Q: The target is an Ltp family lipoprotein from the Terrabacteria group, possibly a single domain of it: MRSQLVSFEKYSQEASDYAVDNAGIDYNKQALEKAKQYQDTLAMSPDAIRDQLVNFDKFTQEEADYAVANLK

The starting antibody Fv, numbered sequentially along each chain (H: for heavy, L: for light), is: VH: QVQLQESGGGLVQPRGSLKLSCAASGFTFSDSVMNWVRQAPGKGLEWVARIRTSYSDYATYYADSVRDRFTISRDDSQSMLYLQMNNLKTEDTGIYYCVREDNQGAMDYWGQGTTLTVSS VL: DIQLTQSPSSLAVSAGEKVTMNCKSSQNLIFELINVNLLAWYRQKPGQSPKLLIYWASNRYSGVPDRFTGSGSGTDFTLTISSVQAEDLAVYYCKQRLSGTTFGGGTKLEIK

The two are predicted to dock like this:
């Protein structure tokens, strides 16, 4: 959570939506970091990683797709 | 059915070179991380090298004992794994296994092995 | 570098007996991302290639008889054979995959 969220505590729903959007950006990066670990340590294929990220780690399909597309 | 068949072993003098091959069938070879594991006569198992898939730009990893002397490679179009061995030493003597990894990080299929003997 | 120490180095038992063998790791083998131990067990019968028995410390590989049980966590792991059969004459290896790949030195099981 950014410190600016504390300064926004008396602001409208738009400030809350901004905080959620920034968290969503962080989730793509987190999914990619986990995907790399699955690939490196468990030798998972990209399809197996996508399923793992969604079904076990509870990322969205979009976050898992981002992660798999950016493995290299 | 999954098959891994190593070949190319033989008798080599110290400082010599030899290339091992492994023909794979019965699975999608290009999706699997592959390894070489060796076993000196009467001794235990020693991991030698790993090569990953095109999804990881074919990244390679080596045991310290063989680093800079051995090169693992693969040809996905022909389902072949290779091990180029240079500057061979007597301690490289043993059976060399071609080994597949599964999605759990386990070595689930092993070939029959091919024997390398390094002797003067 | 992760070292695996297996004990005993060898043992001999009669068919039908229970066998326990140990694998000790110099480091914790837990893969935190999914909370599993990256420790596997392999059986190598005389003149044969190794075969996978157990992965993630306690999961039997497909087709492995239920007399084989893997247990333990962290640094201490055990393979148990509940009623040894003649075909279990082999050397048994543990292997870690958390950081690089390391095999233990093996436990040789003989049947009297």
């Amino acid at each position: 959570m950014r410190s600016q969220l504390v300064s926004f505590e008396k602001y409208s729903q738009e400030a809350s939506d901004y905080a959620v959007d920034n968290a969503g950006i962080d989730y793509n990066k987190q999914a990619l970091e986990k995907a790399k670990q699955y690939q490196d340590t468990l030798a998972m294929s990209p399809d197996a990683i996508r399923d793992q990220l969604v079904n076990f780690d509870k990322f969205t399909q979009e976050e898992a797709d981002y992660a798999v597309a950016n493995l290299k | 059915q999954v098959q891994l068949q190593e070949s190319g072993g033989g008798l080599v003098q110290p400082r010599g070179s030899l290339k091992l091959s492994c023909a794979a069938s019965g699975f999608t070879f290009s999706d699997s991380v592959m390894n070489w594991v060796r076993q000196a006569p009467g001794k235990g198992l020693e991991w030698v090298a790993r090569i990953r898939t095109s999804y990881s730009d074919y990244a390679t990893y080596y045991a310290d004992s063989v680093r800079d002397r051995f090169t693992i490679s693969r040809d996905d179009s022909q389902s072949m794994l290779y091990l180029q061995m240079n500057n061979l030493k007597t301690e490289d003597t043993g059976i060399y296994y071609c080994v597949r990894e599964d999605n759990q990080g386990a070595m689930d299929y092993w070939g029959q092995g091919t024997t390398l003997t390094v002797s003067s | 570098d992760i070292q695996l120490t297996q004990s005993p180095s060898s043992l001999a038992v009669s068919a039908g007996e229970k066998v326990t063998m140990n694998c000790k790791s110099s480091q914790n083998l837990i893969f935190e991302l999914i909370n599993v131990n990256l420790l596997a067990w392999y059986r190598q019968k005389p003149g044969q290639s190794p075969k996978l028995l157990i992965y993630w410390a306690s999961n039997r590989y497909s087709g492995v008889p239920d007399r084989f049980t893997g247990s333990g966590s962290g640094t201490d792991f055990t393979l148990t054979i509940s009623s040894v059969q003649a075909e279990d004459l082999a050397v048994y290896y543990c292997k870690q995959r958390l950081s690089g790949t390391t095999f233990g030195g093996g436990t040789k099981l003989e049947i009297k």

A: Every structure and outcome here is a model's prediction, not an experimental measurement.

Q: Does the H:D102S variant bind more tightly than the starting design?

A: No, predicted binding is far weaker. H:D102, in CDR-H3, only grazes the target's L42 and A43, yet with serine the model cannot place the binder reliably. Such light contact doesn't explain the loss; perhaps the acidic group helps organize the loop.

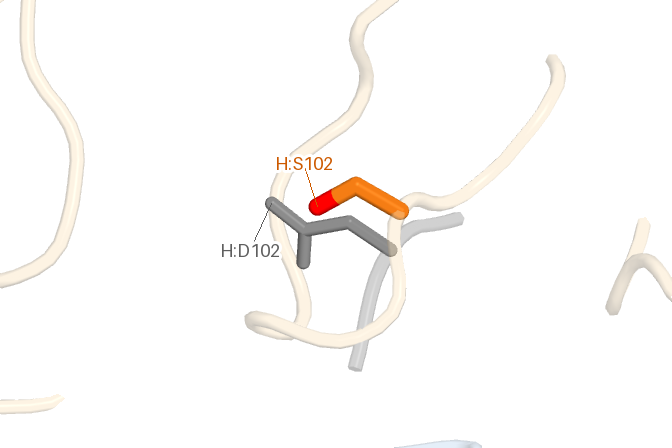
H:D102S, with no target residue near enough to draw; close-ups show old side chains in gray, new ones in orange and target residues in blue. Each close-up shows one of several predicted models, with close polar atoms joined by dashes; the description keeps to bonds found in a majority of the models.

Q: Would H:R52L/H:N103T hurt binding?

A: Yes, it's predicted to hurt badly. In the parent, H:R52 of CDR-H2 forms a salt bridge with the target's D40, while H:N103 of CDR-H3 rests against M44 and A48 and hydrogen-bonds to the S45 backbone. Leucine has no charge, and threonine has no amide. No dependable complex emerges, and either change could be responsible.

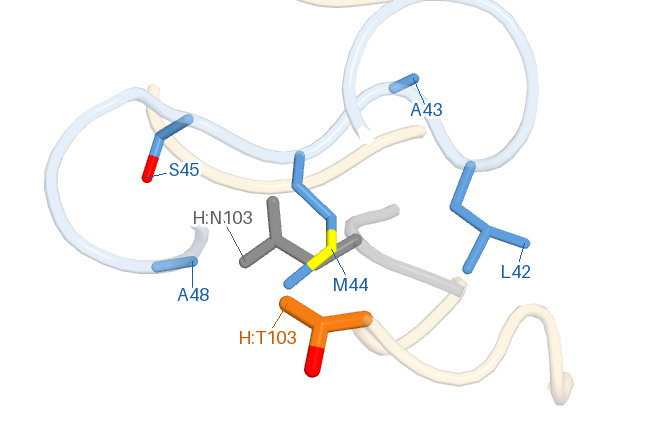
H:N103T beside target residues L42, A43, M44, S45 and A48.

Q: Verdict on H:N103S?

A: Strongly detrimental in the prediction, with the binding mode left uncertain. Serine can still hydrogen-bond, but it is probably too short to stand in for asparagine against the backbone of the target's A43–S45 loop.

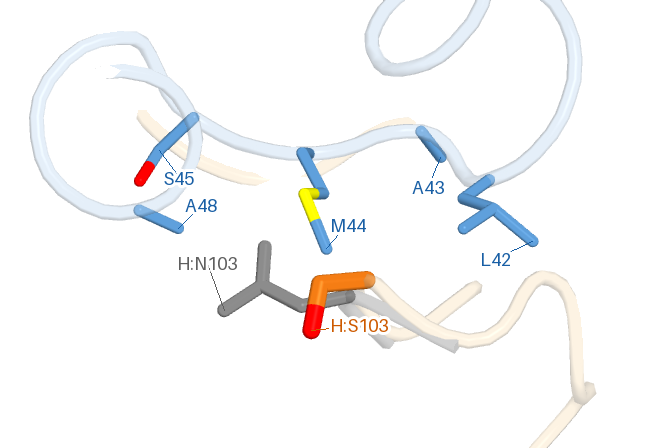
H:N103S overlaid on the parent's pose, near target residues L42 to S45 and A48.

Q: Does H:Y55E/H:G105L bind more tightly than the parent?

A: No, computed binding is much weaker, and no clear arrangement forms. H:Y55, in CDR-H2, lies against the target's P46, a nonpolar contact that suits a ring better than a carboxylate. H:G105, in CDR-H3, makes a backbone hydrogen bond with the target's L42, an approach that leucine might crowd. The two effects can't be separated.

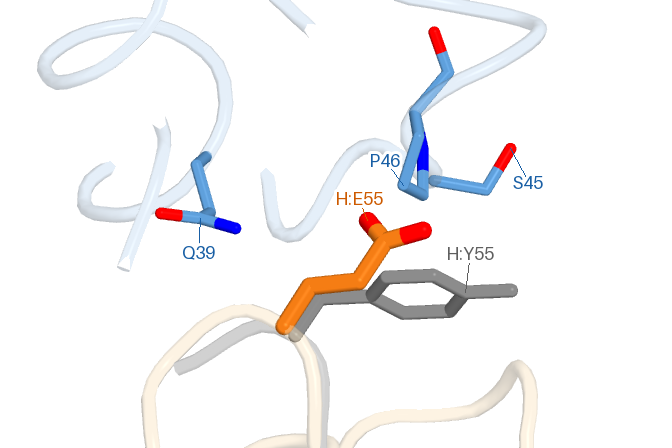
H:Y55E overlaid on the parent's pose, near target residues Q39, S45 and P46.

Q: Would H:Y55H/H:D102S hurt?

A: Yes, a large loss is expected, with no trustworthy placement. Histidine offers the target's P46 a smaller, more polar ring. But H:D102S does comparable damage alone, so this step says little about histidine.

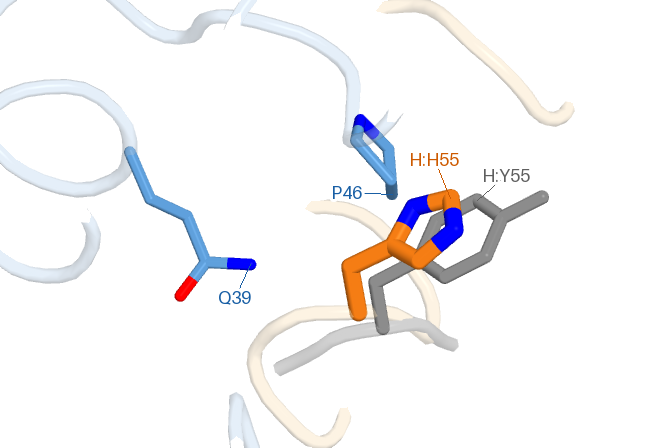
H:Y55H overlaid on the parent's pose, near target residues Q39 and P46.

Q: Verdict on L:L33Y?

A: Very detrimental, as modelled. L:L33, in CDR-L1, nestles against K34, Q37 and Y38 on a target helix. The tyrosine variant finds no settled position, which suggests that its long, rigid ring fits this surface poorly.

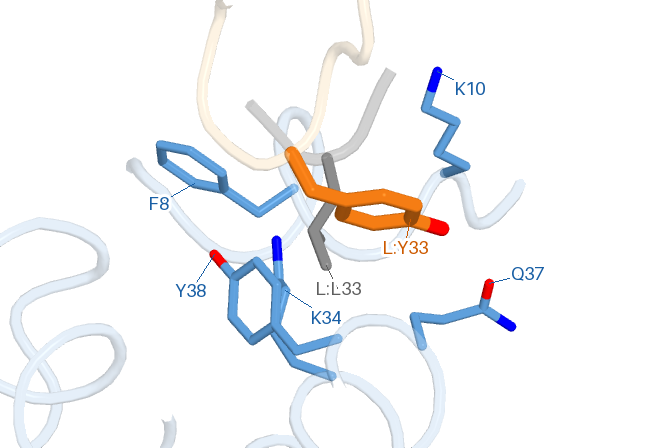
L:L33Y among target residues F8, K10, K34, Q37 and Y38.

Q: Does H:S56E/L:L33M tighten binding?

A: No, it is predicted to weaken it, and the docking becomes uncertain. H:S56, in CDR-H2, hydrogen-bonds to the target's Q39, and glutamate brings extra length and a charge there. Methionine keeps L:33 nonpolar but lacks leucine's branched shape against the helix. Either could account for the loss.

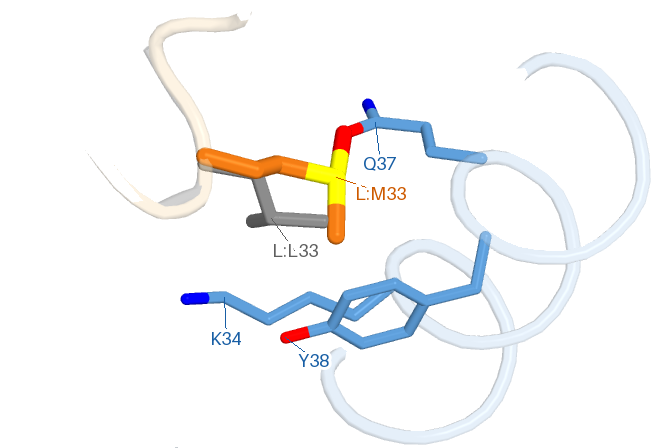
L:L33M beside target residues K34, Q37 and Y38.

Q: Would H:Y55D/L:L38G hurt?

A: Yes, severely, according to the model, which can't settle on a complex. Aspartate removes the ring that meets the target's P46, and glycine removes the CDR-L1 side chain that touches the target's L42. Lost nonpolar contact is a plausible cause at either site.

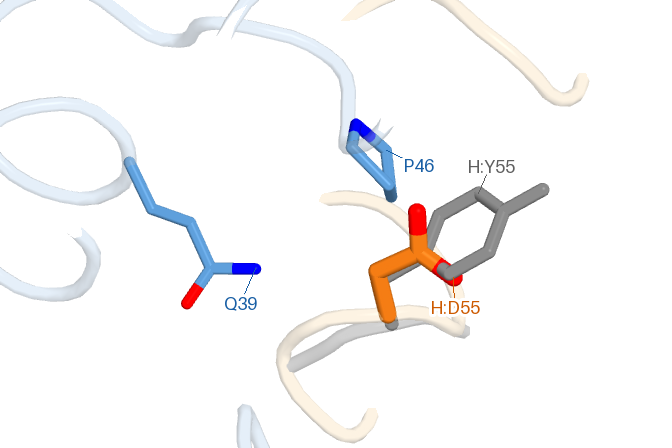
H:Y55D overlaid on the parent's pose, near target residues Q39 and P46.

Q: Verdict on H:D102E?

A: Beneficial in the prediction, so it becomes the parent. Glutamate still only brushes the target's L42 and A43, and now S45 too. The gains lie elsewhere: H:N103 adds backbone-to-backbone hydrogen bonds with L42 and A43, and H:D31 meets S45. Given the serine result, an acid here may help position CDR-H3, with the longer one doing it better.

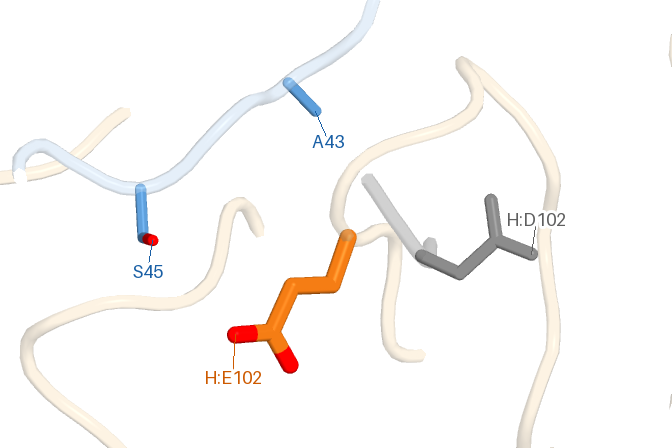
H:D102E near target residues A43 and S45.

Q: Does H:N103G/L:L38R bind more tightly than this parent?

A: No, modelled binding is far weaker, with no reliable geometry. Glycine drops the asparagine side chain and may loosen a backbone that bonds to the target's L42 and A43. Arginine puts a long, charged group against the nonpolar L42. Both are plausible liabilities, but neither is isolated.

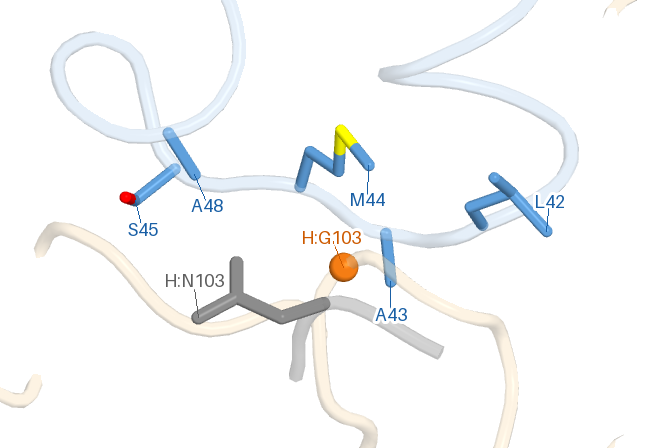
H:N103G overlaid on the parent's pose, near target residues L42 to S45 and A48.

Q: Would L:I34M/L:L38V hurt?

A: No, it should actually help, the model predicts, and both changes carry forward. In CDR-L1, L:I34 contacts the target's Y38 and F56; the longer, flexible methionine keeps both and reaches Q52. Valine maintains the contact with L42. L:F31 also gains the target's Y38 and H:N103 touches A48, while H:D31 leaves S45 and L:R97 stops resting on T41. The pair may fit this largely nonpolar patch better, though neither change can take sole credit.

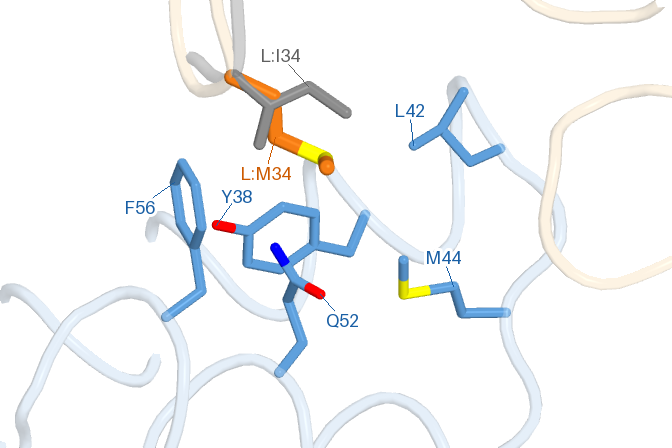
L:I34M among target residues Y38, L42, M44, Q52 and F56.

Q: Verdict on H:Q104W/L:W56M?

A: Heavily detrimental in the computation, leaving the complex ill-defined. H:Q104 in CDR-H3 and L:W56 in CDR-L2 each just skim the target's L42, so lost contacts explain little. Adding one bulky ring and removing another may disturb how the loops fit together.

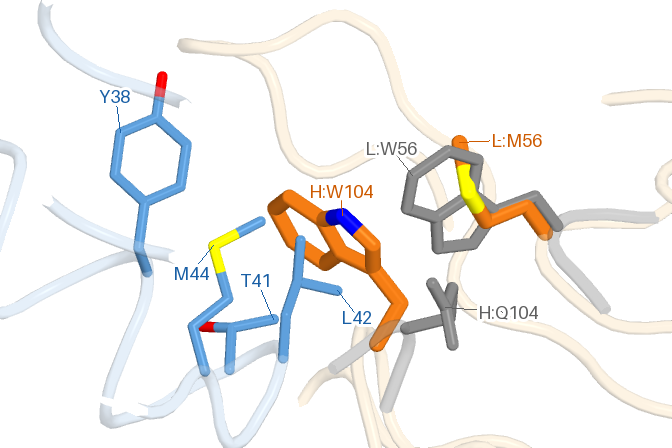
H:Q104W/L:W56M overlaid on the parent's pose, near target residues Y38, T41, L42 and M44.

Q: Does H:D57W/L:F31H bind more tightly than the parent?

A: No, it is expected to bind far more weakly, and its placement is unclear. H:D57, in CDR-H2, hardly reaches the target's K72, whereas L:F31, in CDR-L1, lies across Q37, Y38, T41 and L42. Histidine may be too polar for that patch, but the added tryptophan could also be at fault.

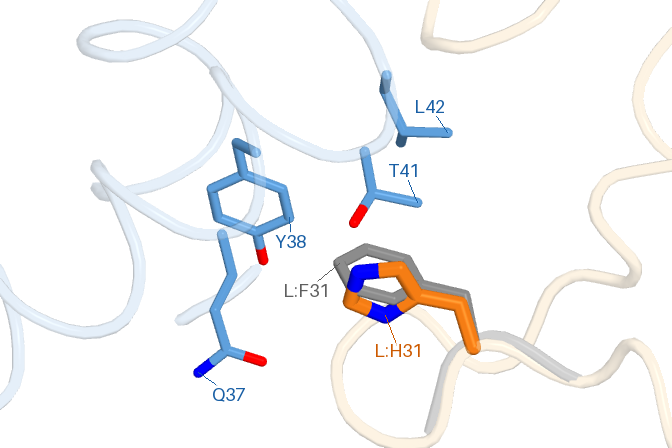
L:F31H overlaid on the parent's pose, near target residues Q37, Y38, T41 and L42.

Q: Would H:S56N hurt?

A: No, the prediction shows no real effect, and the parent stays. Asparagine hydrogen-bonds to the target's Q39 just as serine does, so one small polar group seems to replace another. H:R52 loses a hydrogen bond to the target's D40 backbone, at no evident net cost.

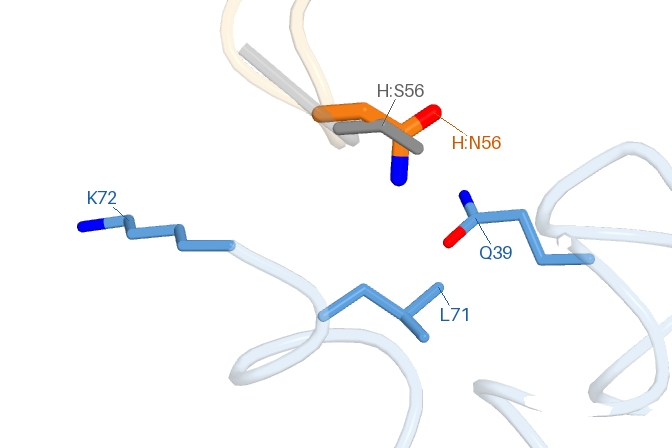
H:S56N near target residues Q39, L71 and K72.

Q: Verdict on H:R52G/H:Q104K?

A: Predicted to be beneficial, and the pair enters the parent. Glycine gives up all of arginine's contact with the target's D40, salt bridge included. Meanwhile H:K104 forms a backbone-to-backbone hydrogen bond with L42, which glutamine only skimmed, and H:Y55 trades a backbone bond with K72 for one with Q39. The loops may sit better this way, although the changes aren't tested separately. The salt bridge appears dispensable, at least alongside H:K104.

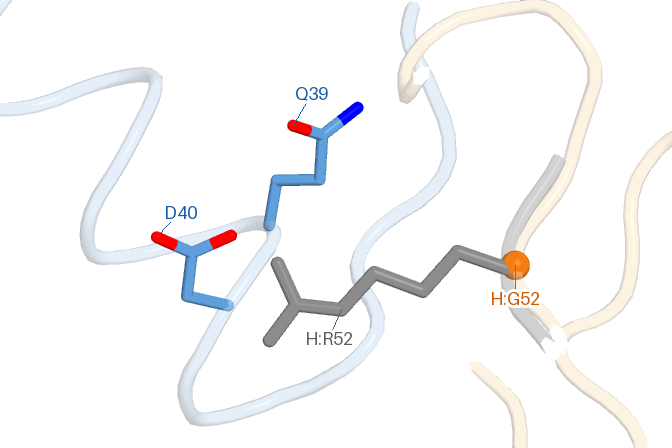
H:R52G near target residues Q39 and D40.

Q: Does H:G52R/H:E101D bind more tightly than the parent?

A: No, predicted binding is weaker, so the parent stands. Arginine restores the salt bridge with the target's D40 and contacts Q39, and H:S56 bonds to Q39 again. In CDR-H3, the shorter aspartate still touches the target's A43. However, the backbone bonds from H:Y55 to Q39 and from H:K104 to L42 disappear. They may matter more than the salt bridge, but the arginine's effect can't be separated from the aspartate's.

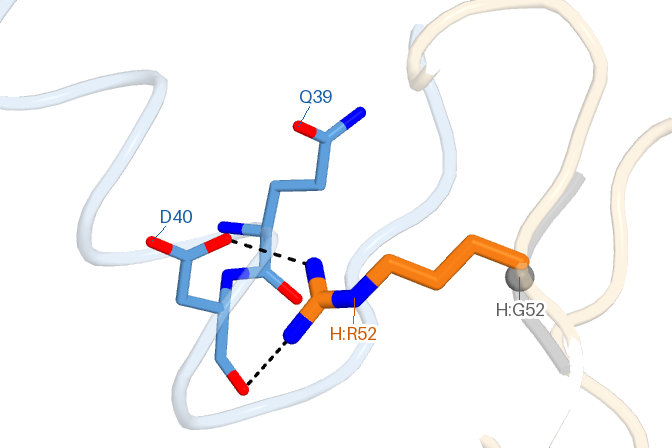
H:G52R near target residues Q39 and D40.

Q: Which design is best overall?

A: The one carrying H:R52G/H:D102E/H:Q104K/L:I34M/L:L38V. It is predicted to bind far better than the start, with a well-defined interface.

Its sequence is: VH: QVQLQESGGGLVQPRGSLKLSCAASGFTFSDSVMNWVRQAPGKGLEWVARIGTSYSDYATYYADSVRDRFTISRDDSQSMLYLQMNNLKTEDTGIYYCVREENKGAMDYWGQGTTLTVSS VL: DIQLTQSPSSLAVSAGEKVTMNCKSSQNLIFELMNVNVLAWYRQKPGQSPKLLIYWASNRYSGVPDRFTGSGSGTDFTLTISSVQAEDLAVYYCKQRLSGTTFGGGTKLEIK

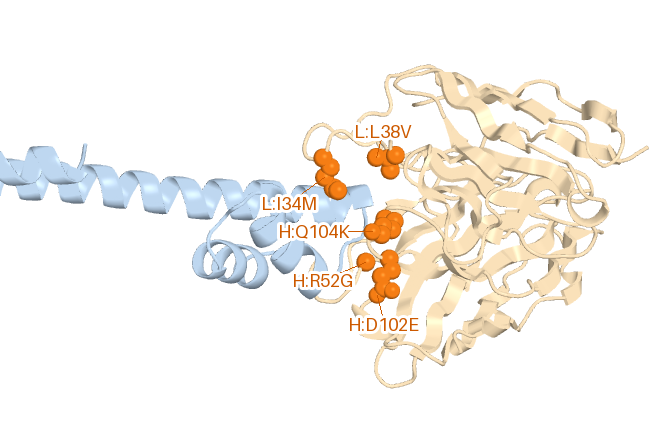
The whole final complex, with the target in pale blue, the binder in pale orange and side chains that differ from the start as orange spheres.

Q: What does this target want from a binder?

A: The predictions favor backbone pairing with the target's L42–S45 stretch, where a helix runs into a loop. H:N103, H:K104 and H:G105 supply it, with asparagine preferred at H:103 and glutamate at H:102 apparently supporting the arrangement. H:V33 and H:E101 flank the target's A43.

They also favor nonpolar side chains along the neighboring helix: L:F31 over the target's Q37, Y38, T41 and L42, L:L33 against K34, Q37 and Y38, L:M34 toward Y38 and Q52, and L:V38 on L42. H:Y55 covers the target's P46 and bonds to Q39, and L:R97 bonds to the backbone of D40 and T41. H:56 accepts serine or asparagine, and the best design needs no salt bridge from H:52.

The clearest things to avoid are serine at H:102 or H:103 and tyrosine at L:33. Acids at H:55, bulky replacements at H:104 or H:105, histidine at L:31 and glycine or arginine at L:38 also look unfavorable, though that evidence comes only from paired changes.